The starting design is a 72-residue helical minibinder set against a bacterial putative Se/S carrier protein-like domain-containing protein.

Target: MPKNSVFLLFHTIHDVLRAEKIMKERSAAYELVPVPRNLSSDCGMAIRLDDDPKDIGHYLSGIQIAGRFSFDGANYKRLDP

Starting design: PSMRDAIEIVAAILLAELEKNGGMTDDEMQVIVDKGMNEALKDMPGYKDFYEENAKDFLEVIKEEAAERARQ

Structure prediction before any mutation:
């Protein structure tokens, strides 16, 4: 199946950096990036993933995700929590 | 380079200064952290701007990282 990028948005810088550290410890494929201009967030940094892990809430237990979006090269689509 | 790489590098620098000095005020730590982060992010202007807007929050994150390194 074609794969879209997924962006995880967070409420605070502490949340995004804690989530990123967890992903690094688990050797997940991720990148910490500025929030895309077409999205708004209380925190200016987001985590970009190359897939859409259905178990992300399990990985990031205890960290509130403000939003999860897919990007197909042109448009962002909000995904369910 | 990444923001995580920058944080880890600067946390190591901060830890070394804390061990050398036996303690520092937040203002003293902020000077060290600002210098290290600005150097680490000098070629990444979007990331550098984000750091500058959040420098106090980054100090707390980097203090936590340094404390974790000290426990290893």
């Amino acid at each position: 199946m074609p794969k879209n990028s997924v962006f995880l948005l967070f409420h605070t810088i502490h949340d995004v950096l804690r989530a990123e550290k967890i992903m690094k410890e688990r050797s997940a494929a991720y990148e910490l990036v500025p929030v895309p201009r077409n999205l708004s967030s209380d925190c200016g940094m987001a985590i970009r993933l190359d897939d859409d892990p259905k178990d992300i809430g399990h990985y990031l237990s205890g960290i509130q995700i403000a939003g999860r979006f897919s990007f197909d090269g042109a448009n962002y689509k909000r995904l369910d929590p | 380079p990444s923001m995580r790489d920058a944080i880890e590098i600067v946390a190591a620098i901060l830890l070394a200064e804390l061990e050398k000095n036996g303690g520092m005020t937040d203002d003293e730590m902020q000077v060290i952290v600002d210098k290290g982060m600005n150097e680490a992010l000098k070629d990444m202007p979007g990331y550098k701007d984000f750091y500058e807007e959040n420098a106090k929050d980054f100090l707390e994150v980097i203090k936590e990282e340094a404390a974790e390194r000290a426990r290893q």

Binder helices 1 and 3 form the interface. The binder's M3, I7, Y47, F50, F58 and V61 cover a largely nonpolar target surface that includes I13, L17, L32, P34 and M45. Salt bridges join binder R4 to target E20, binder E8 to target K24, and binder E65 and E68 to target K21.

All structures and changes in binding here are predicted, not measured. Each step makes substitutions in the reference, the best binder so far.

Q: What follows from E to F at position 8 and F to K at position 50?

A: Predicted binding is reduced, and no reliable pose emerges. In the reference, E8 pairs with target K24 and F50 rests on target I13, G44 and M45. Losing a salt bridge and putting charge on a nonpolar patch could both contribute.

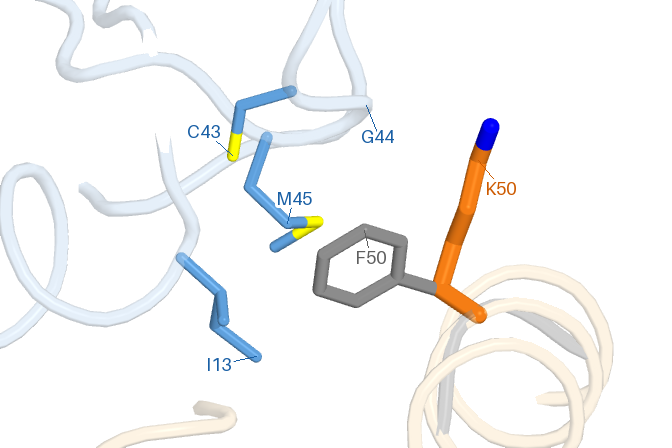
F to K at position 50, overlaid on the earlier pose near target I13 and M45, with the old side chain gray, the new orange and target residues blue. The close-ups each come from a single predicted structure, whose polar contacts are dashed; only those that persist from model to model count as bonds in the text.

Q: What about E to D at position 8, F to M at position 50 and D to K at position 57?

A: The variant ranks lower, its placement uncertain. Aspartate may fall short of target K24, methionine lacks the ring that covered target I13 and M45, and lysine reverses a charge beside target I13. Their effects cannot be separated.

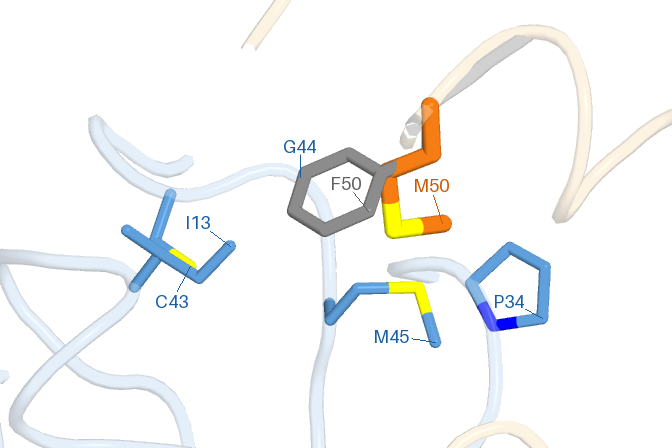
F to M at position 50, overlaid on the earlier pose near target I13, P34 and M45.

Q: How do F to N at position 50 and E to R at position 68 fare?

A: The pair is predicted to weaken binding, and gives no dependable pose. Small, polar asparagine probably covers target I13 and M45 poorly, while arginine replaces a salt bridge to target K21 with possible repulsion.

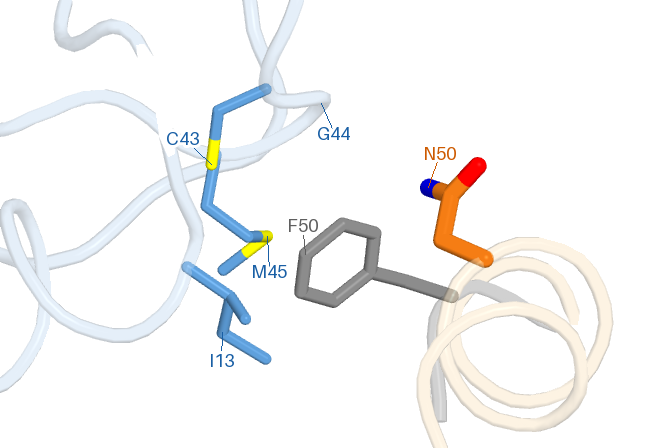
F to N at position 50, overlaid on the earlier pose near target I13 and M45.

Q: What does E to K at position 65 do alone?

A: It is predicted to be harmful. E65 forms a salt bridge with target K21, which another lysine cannot do. The new pose is uncertain, but the result suggests that negative charge suits this site.

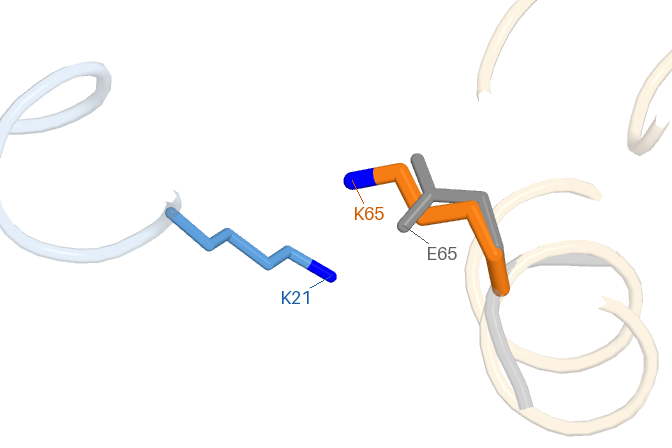
E to K at position 65, overlaid on the earlier pose beside target K21.

Q: And D to A at position 49?

A: Predicted binding is greatly improved, and this becomes the reference. Neither residue at this helix 3 position steadily touches the target. Elsewhere, binder R4 trades its salt bridge with target E20 for a backbone hydrogen bond, and binder Y47 leaves target P34. These contacts do not explain the gain; alanine may stabilize the helix carrying Y47 and F50.

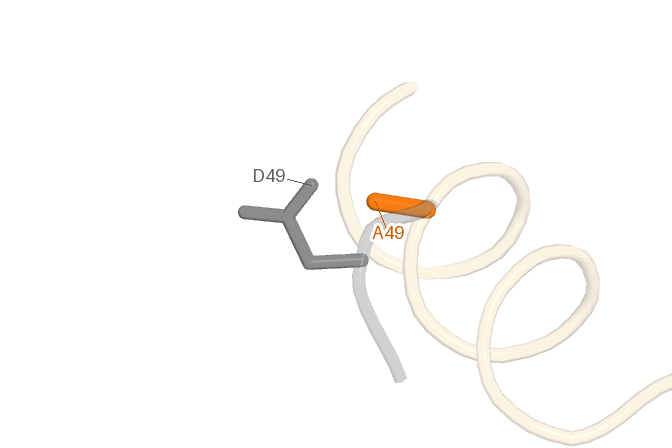
D to A at position 49, with no target residue near enough to draw.

Q: What comes of A to V at position 6, K to E at position 56 and A to V at position 66?

A: The design ranks higher, and all three carry forward. These positions in helices 1 and 3 make no lasting target contact before or after, so the cause is unclear.

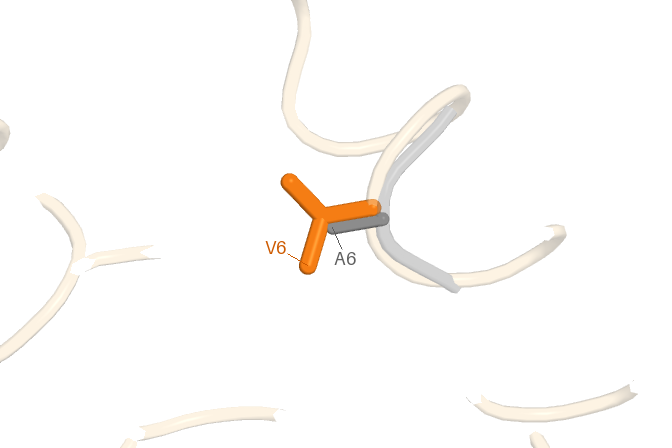
A to V at position 6, with no target residue near enough to draw.

Q: What is the effect of Y to S at position 47?

A: The modelled interface deteriorates sharply, leaving no trustworthy pose. Y47 hydrogen-bonds to the backbone of target L32 and lies against target L32 and M45. Serine keeps a hydroxyl but probably lacks the reach and surface for either job.

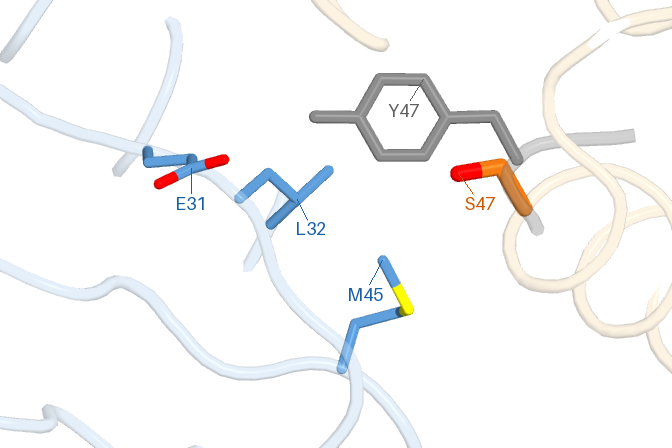
Y to S at position 47, with target E31, L32 and M45.

Q: How about S to N at position 2 with M to K at position 3?

A: Predicted binding is greatly reduced, and the binder cannot be placed reliably. Loop residue S2 only grazes target E20, K24 and Y30, whereas M3 sits against target L32. Charge beside that leucine is a plausible cause, though this step does not isolate it.

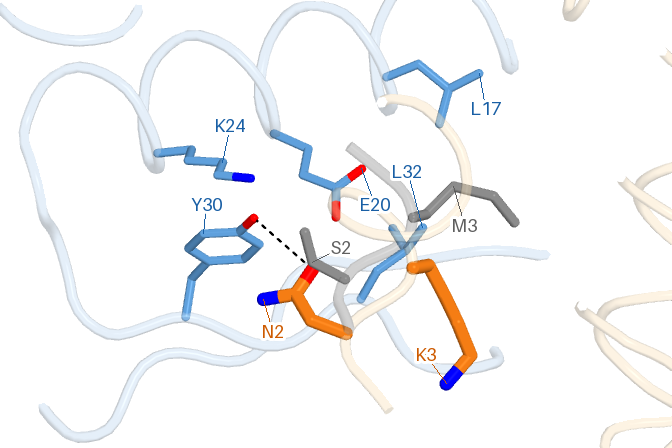
S to N at position 2 and M to K at position 3, with target E20, K24, Y30 and L32.

Q: What happens with D to E at position 57 and F to N at position 58?

A: The variant ranks far lower and adopts a different pose. D57 touched target I13, and F58 covered target I13 and L17; neither replacement holds a steady contact. Losing the nonpolar ring seems likelier to matter than lengthening the acid.

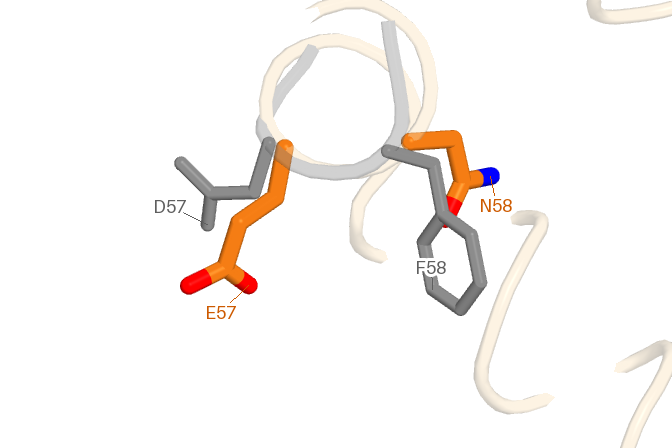
D to E at position 57 and F to N at position 58, with the old binder overlaid on the new pose and no target residue near enough to draw.

Q: What do P to M at position 1 and G to T at position 46 bring?

A: The modelled interface improves, and both enter the reference. Position 1, in a loop, still makes no steady contact. T46 meets target P34, which glycine did not, so added packing from helix 3 may explain the gain, although neither substitution is tested alone.

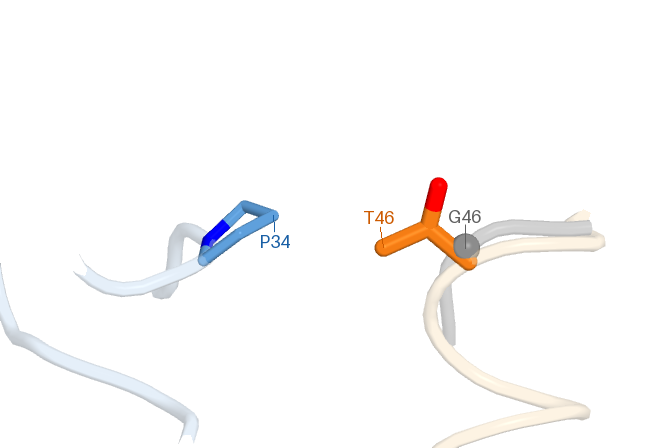
G to T at position 46, with target P34.

Q: Where does E to L at position 60 lead?

A: Predicted binding is essentially unchanged, and the reference stays. E60, in helix 3, only brushes target H14, and leucine finds no stable contact, suggesting little is at stake in this exchange.

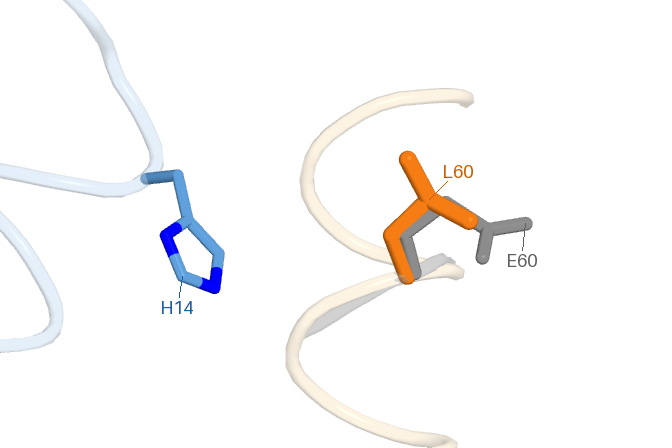
E to L at position 60, with target H14.

Q: And D to I at position 5 with E to H at position 60?

A: Together they are predicted to weaken binding greatly. In the current reference, D5 of helix 1 forms a salt bridge with target K24; isoleucine touches that lysine without pairing its charge. H60 loses the faint contact with target H14, but leucine lost it harmlessly, which points tentatively to position 5.

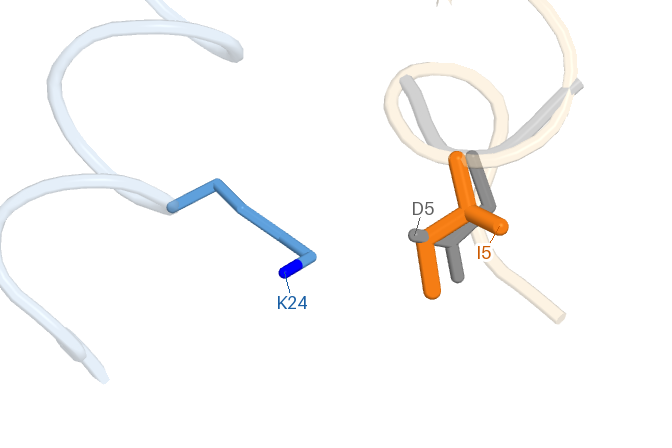
D to I at position 5, with target K24.

Q: What results from F to M at position 50, F to V at position 58 and E to Y at position 65?

A: The design ranks much lower, with no convincing pose. Two rings that together cover target I13, L17 and M45 disappear, along with a salt bridge to target K21. Any of these losses could matter.

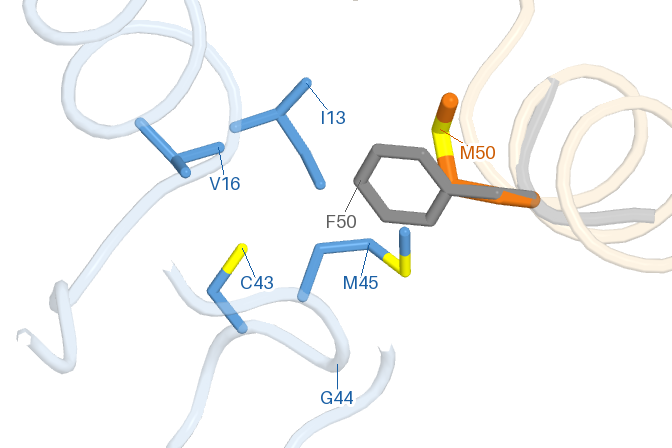
F to M at position 50, overlaid on the earlier pose near target I13, V16 and M45.

Q: How do N to I at position 54 and E to Q at position 65 compare with the reference?

A: They are predicted to be very harmful, and the pose is uncertain. Branched isoleucine may fit poorly where N54 met target I13. Glutamine removes the charge that paired with target K21, consistent with the earlier loss at position 65.

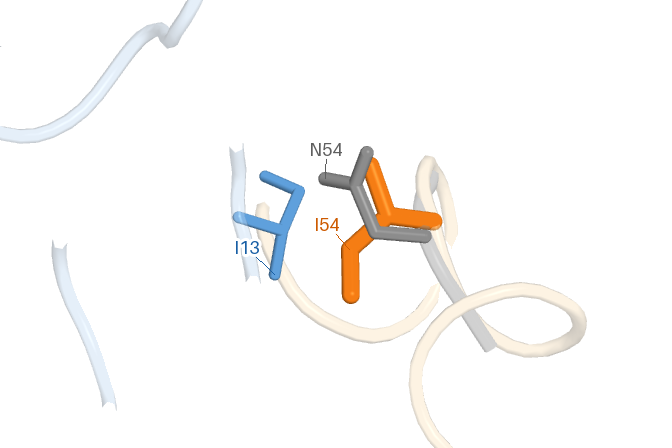
N to I at position 54, overlaid on the earlier pose beside target I13.

Q: What about I to V at position 32, Y to E at position 47 and F to W at position 50?

A: Predicted binding is sharply reduced. Binder position 32, in helix 2, has no steady contact either way. E47 touches target P34 but gives up tyrosine's hold on target L32 and M45. W50 keeps target M45, reaches P34 and hydrogen-bonds to the G44 backbone, yet leaves I13. The new contacts apparently cannot replace the old.

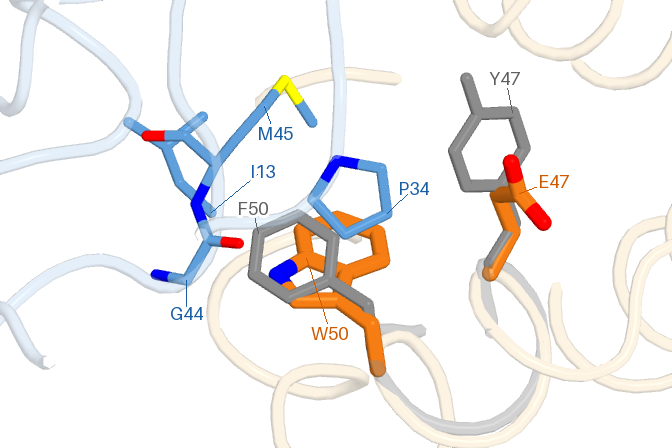
Y to E at position 47 and F to W at position 50, with the old binder overlaid on the new pose near target I13, P34, G44 and M45.

Q: What follows from D to E at position 5, E to D at position 8 and R to M at position 69?

A: This variant ranks lower. E5 keeps the salt bridge to target K24 and adds packing there, while positions 8 and 69 lack steady contacts in both reference and variant. The contacts leave the loss unexplained.

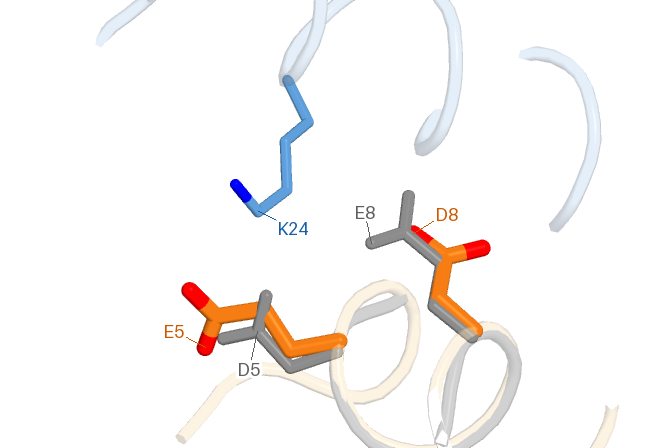
D to E at position 5 and E to D at position 8, with target K24.

Q: What does M to I at position 3 do?

A: The modelled interface deteriorates. Both side chains lie against target L32, so the difference may be shape, with flexible methionine fitting better than branched isoleucine.

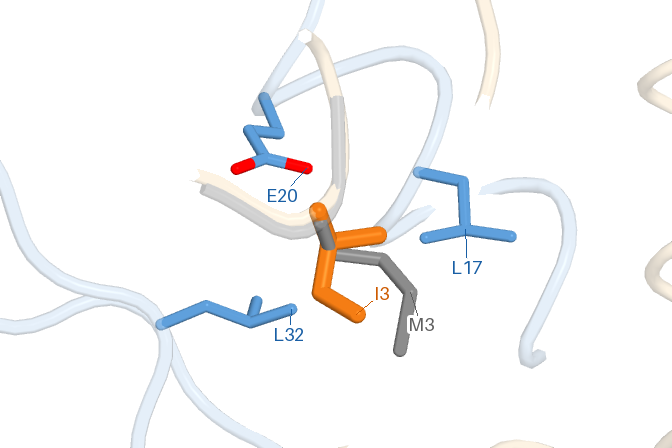
M to I at position 3, with target L17, E20 and L32.

Q: How does R to W at position 4 fare?

A: It is predicted to be harmless but no real gain, so R4 stays. Tryptophan keeps the backbone hydrogen bond to target E20 and the packing against E20, K21 and K24, adds target L17, and removes a positive charge near K21. Salt bridges also appear from binder E8 to target K24 and binder E64 to target R18. Why these additions bring no benefit is unclear.

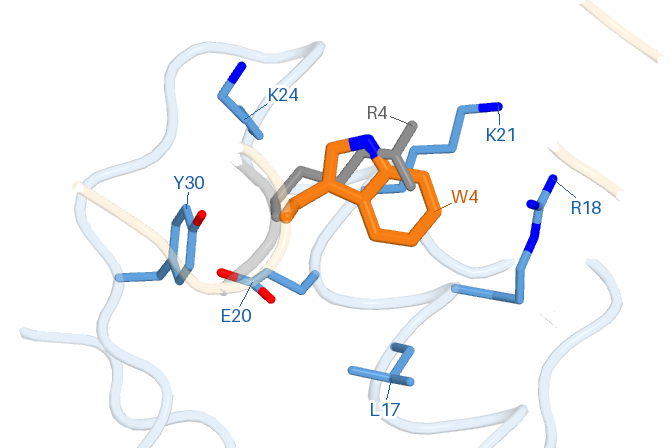
R to W at position 4, with target L17, R18, E20, K21 and K24.

Q: And R to K at position 4 with F to M at position 50?

A: The pair ranks far lower. K4 keeps the backbone hydrogen bond and touches target K21, but loses packing against target E20 and K24. M50 keeps target M45 while shifting from I13 toward L32, V33 and P34, and binder Y47 loses target M45. That rearrangement may be costly, though lysine could contribute too.

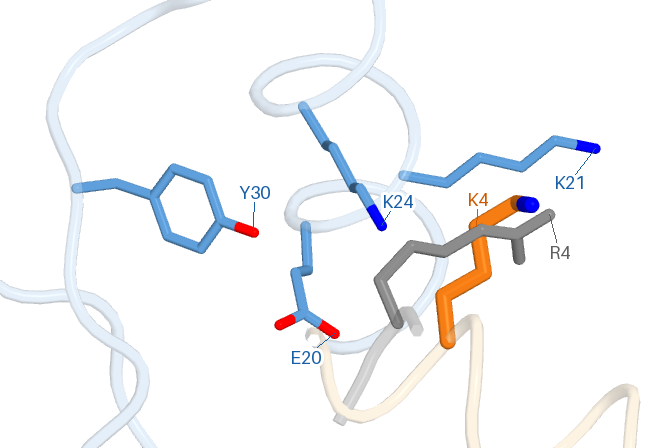
R to K at position 4, with target E20, K21, K24 and Y30.

The best design overall: MSMRDVIEIVAAILLAELEKNGGMTDDEMQVIVDKGMNEALKDMPTYKAFYEENAEDFLEVIKEEVAERARQ

It carries M1, V6, T46, A49, E56 and V66, ranks far higher than the start, and has a confidently predicted interface.

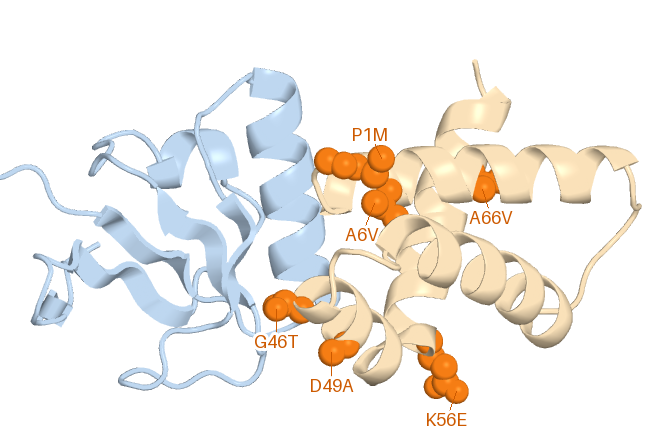
The final complex, with the target pale blue, the binder pale orange and side chains that differ from the start as orange spheres.

The predictions favor a nonpolar binder face: F50 and F58 over target I13, L17 and M45, supported by binder I7 and V61; Y47 reaching the backbone of target L32; and methionine rather than isoleucine at position 3. Every variant replacing F50 or F58 ranks lower, although always with other substitutions. Binder T46 may add useful packing against target P34, and position 4 accepts either arginine or tryptophan.

Around that face, the predictions favor acids opposite the target's lysines: most clearly binder E65 at target K21, and probably binder E68 there and D5 at target K24. Positions without direct contact count too, especially alanine at 49. They argue against shrinking or charging the aromatic positions, removing those acids, and assuming that extra contacts mean better binding.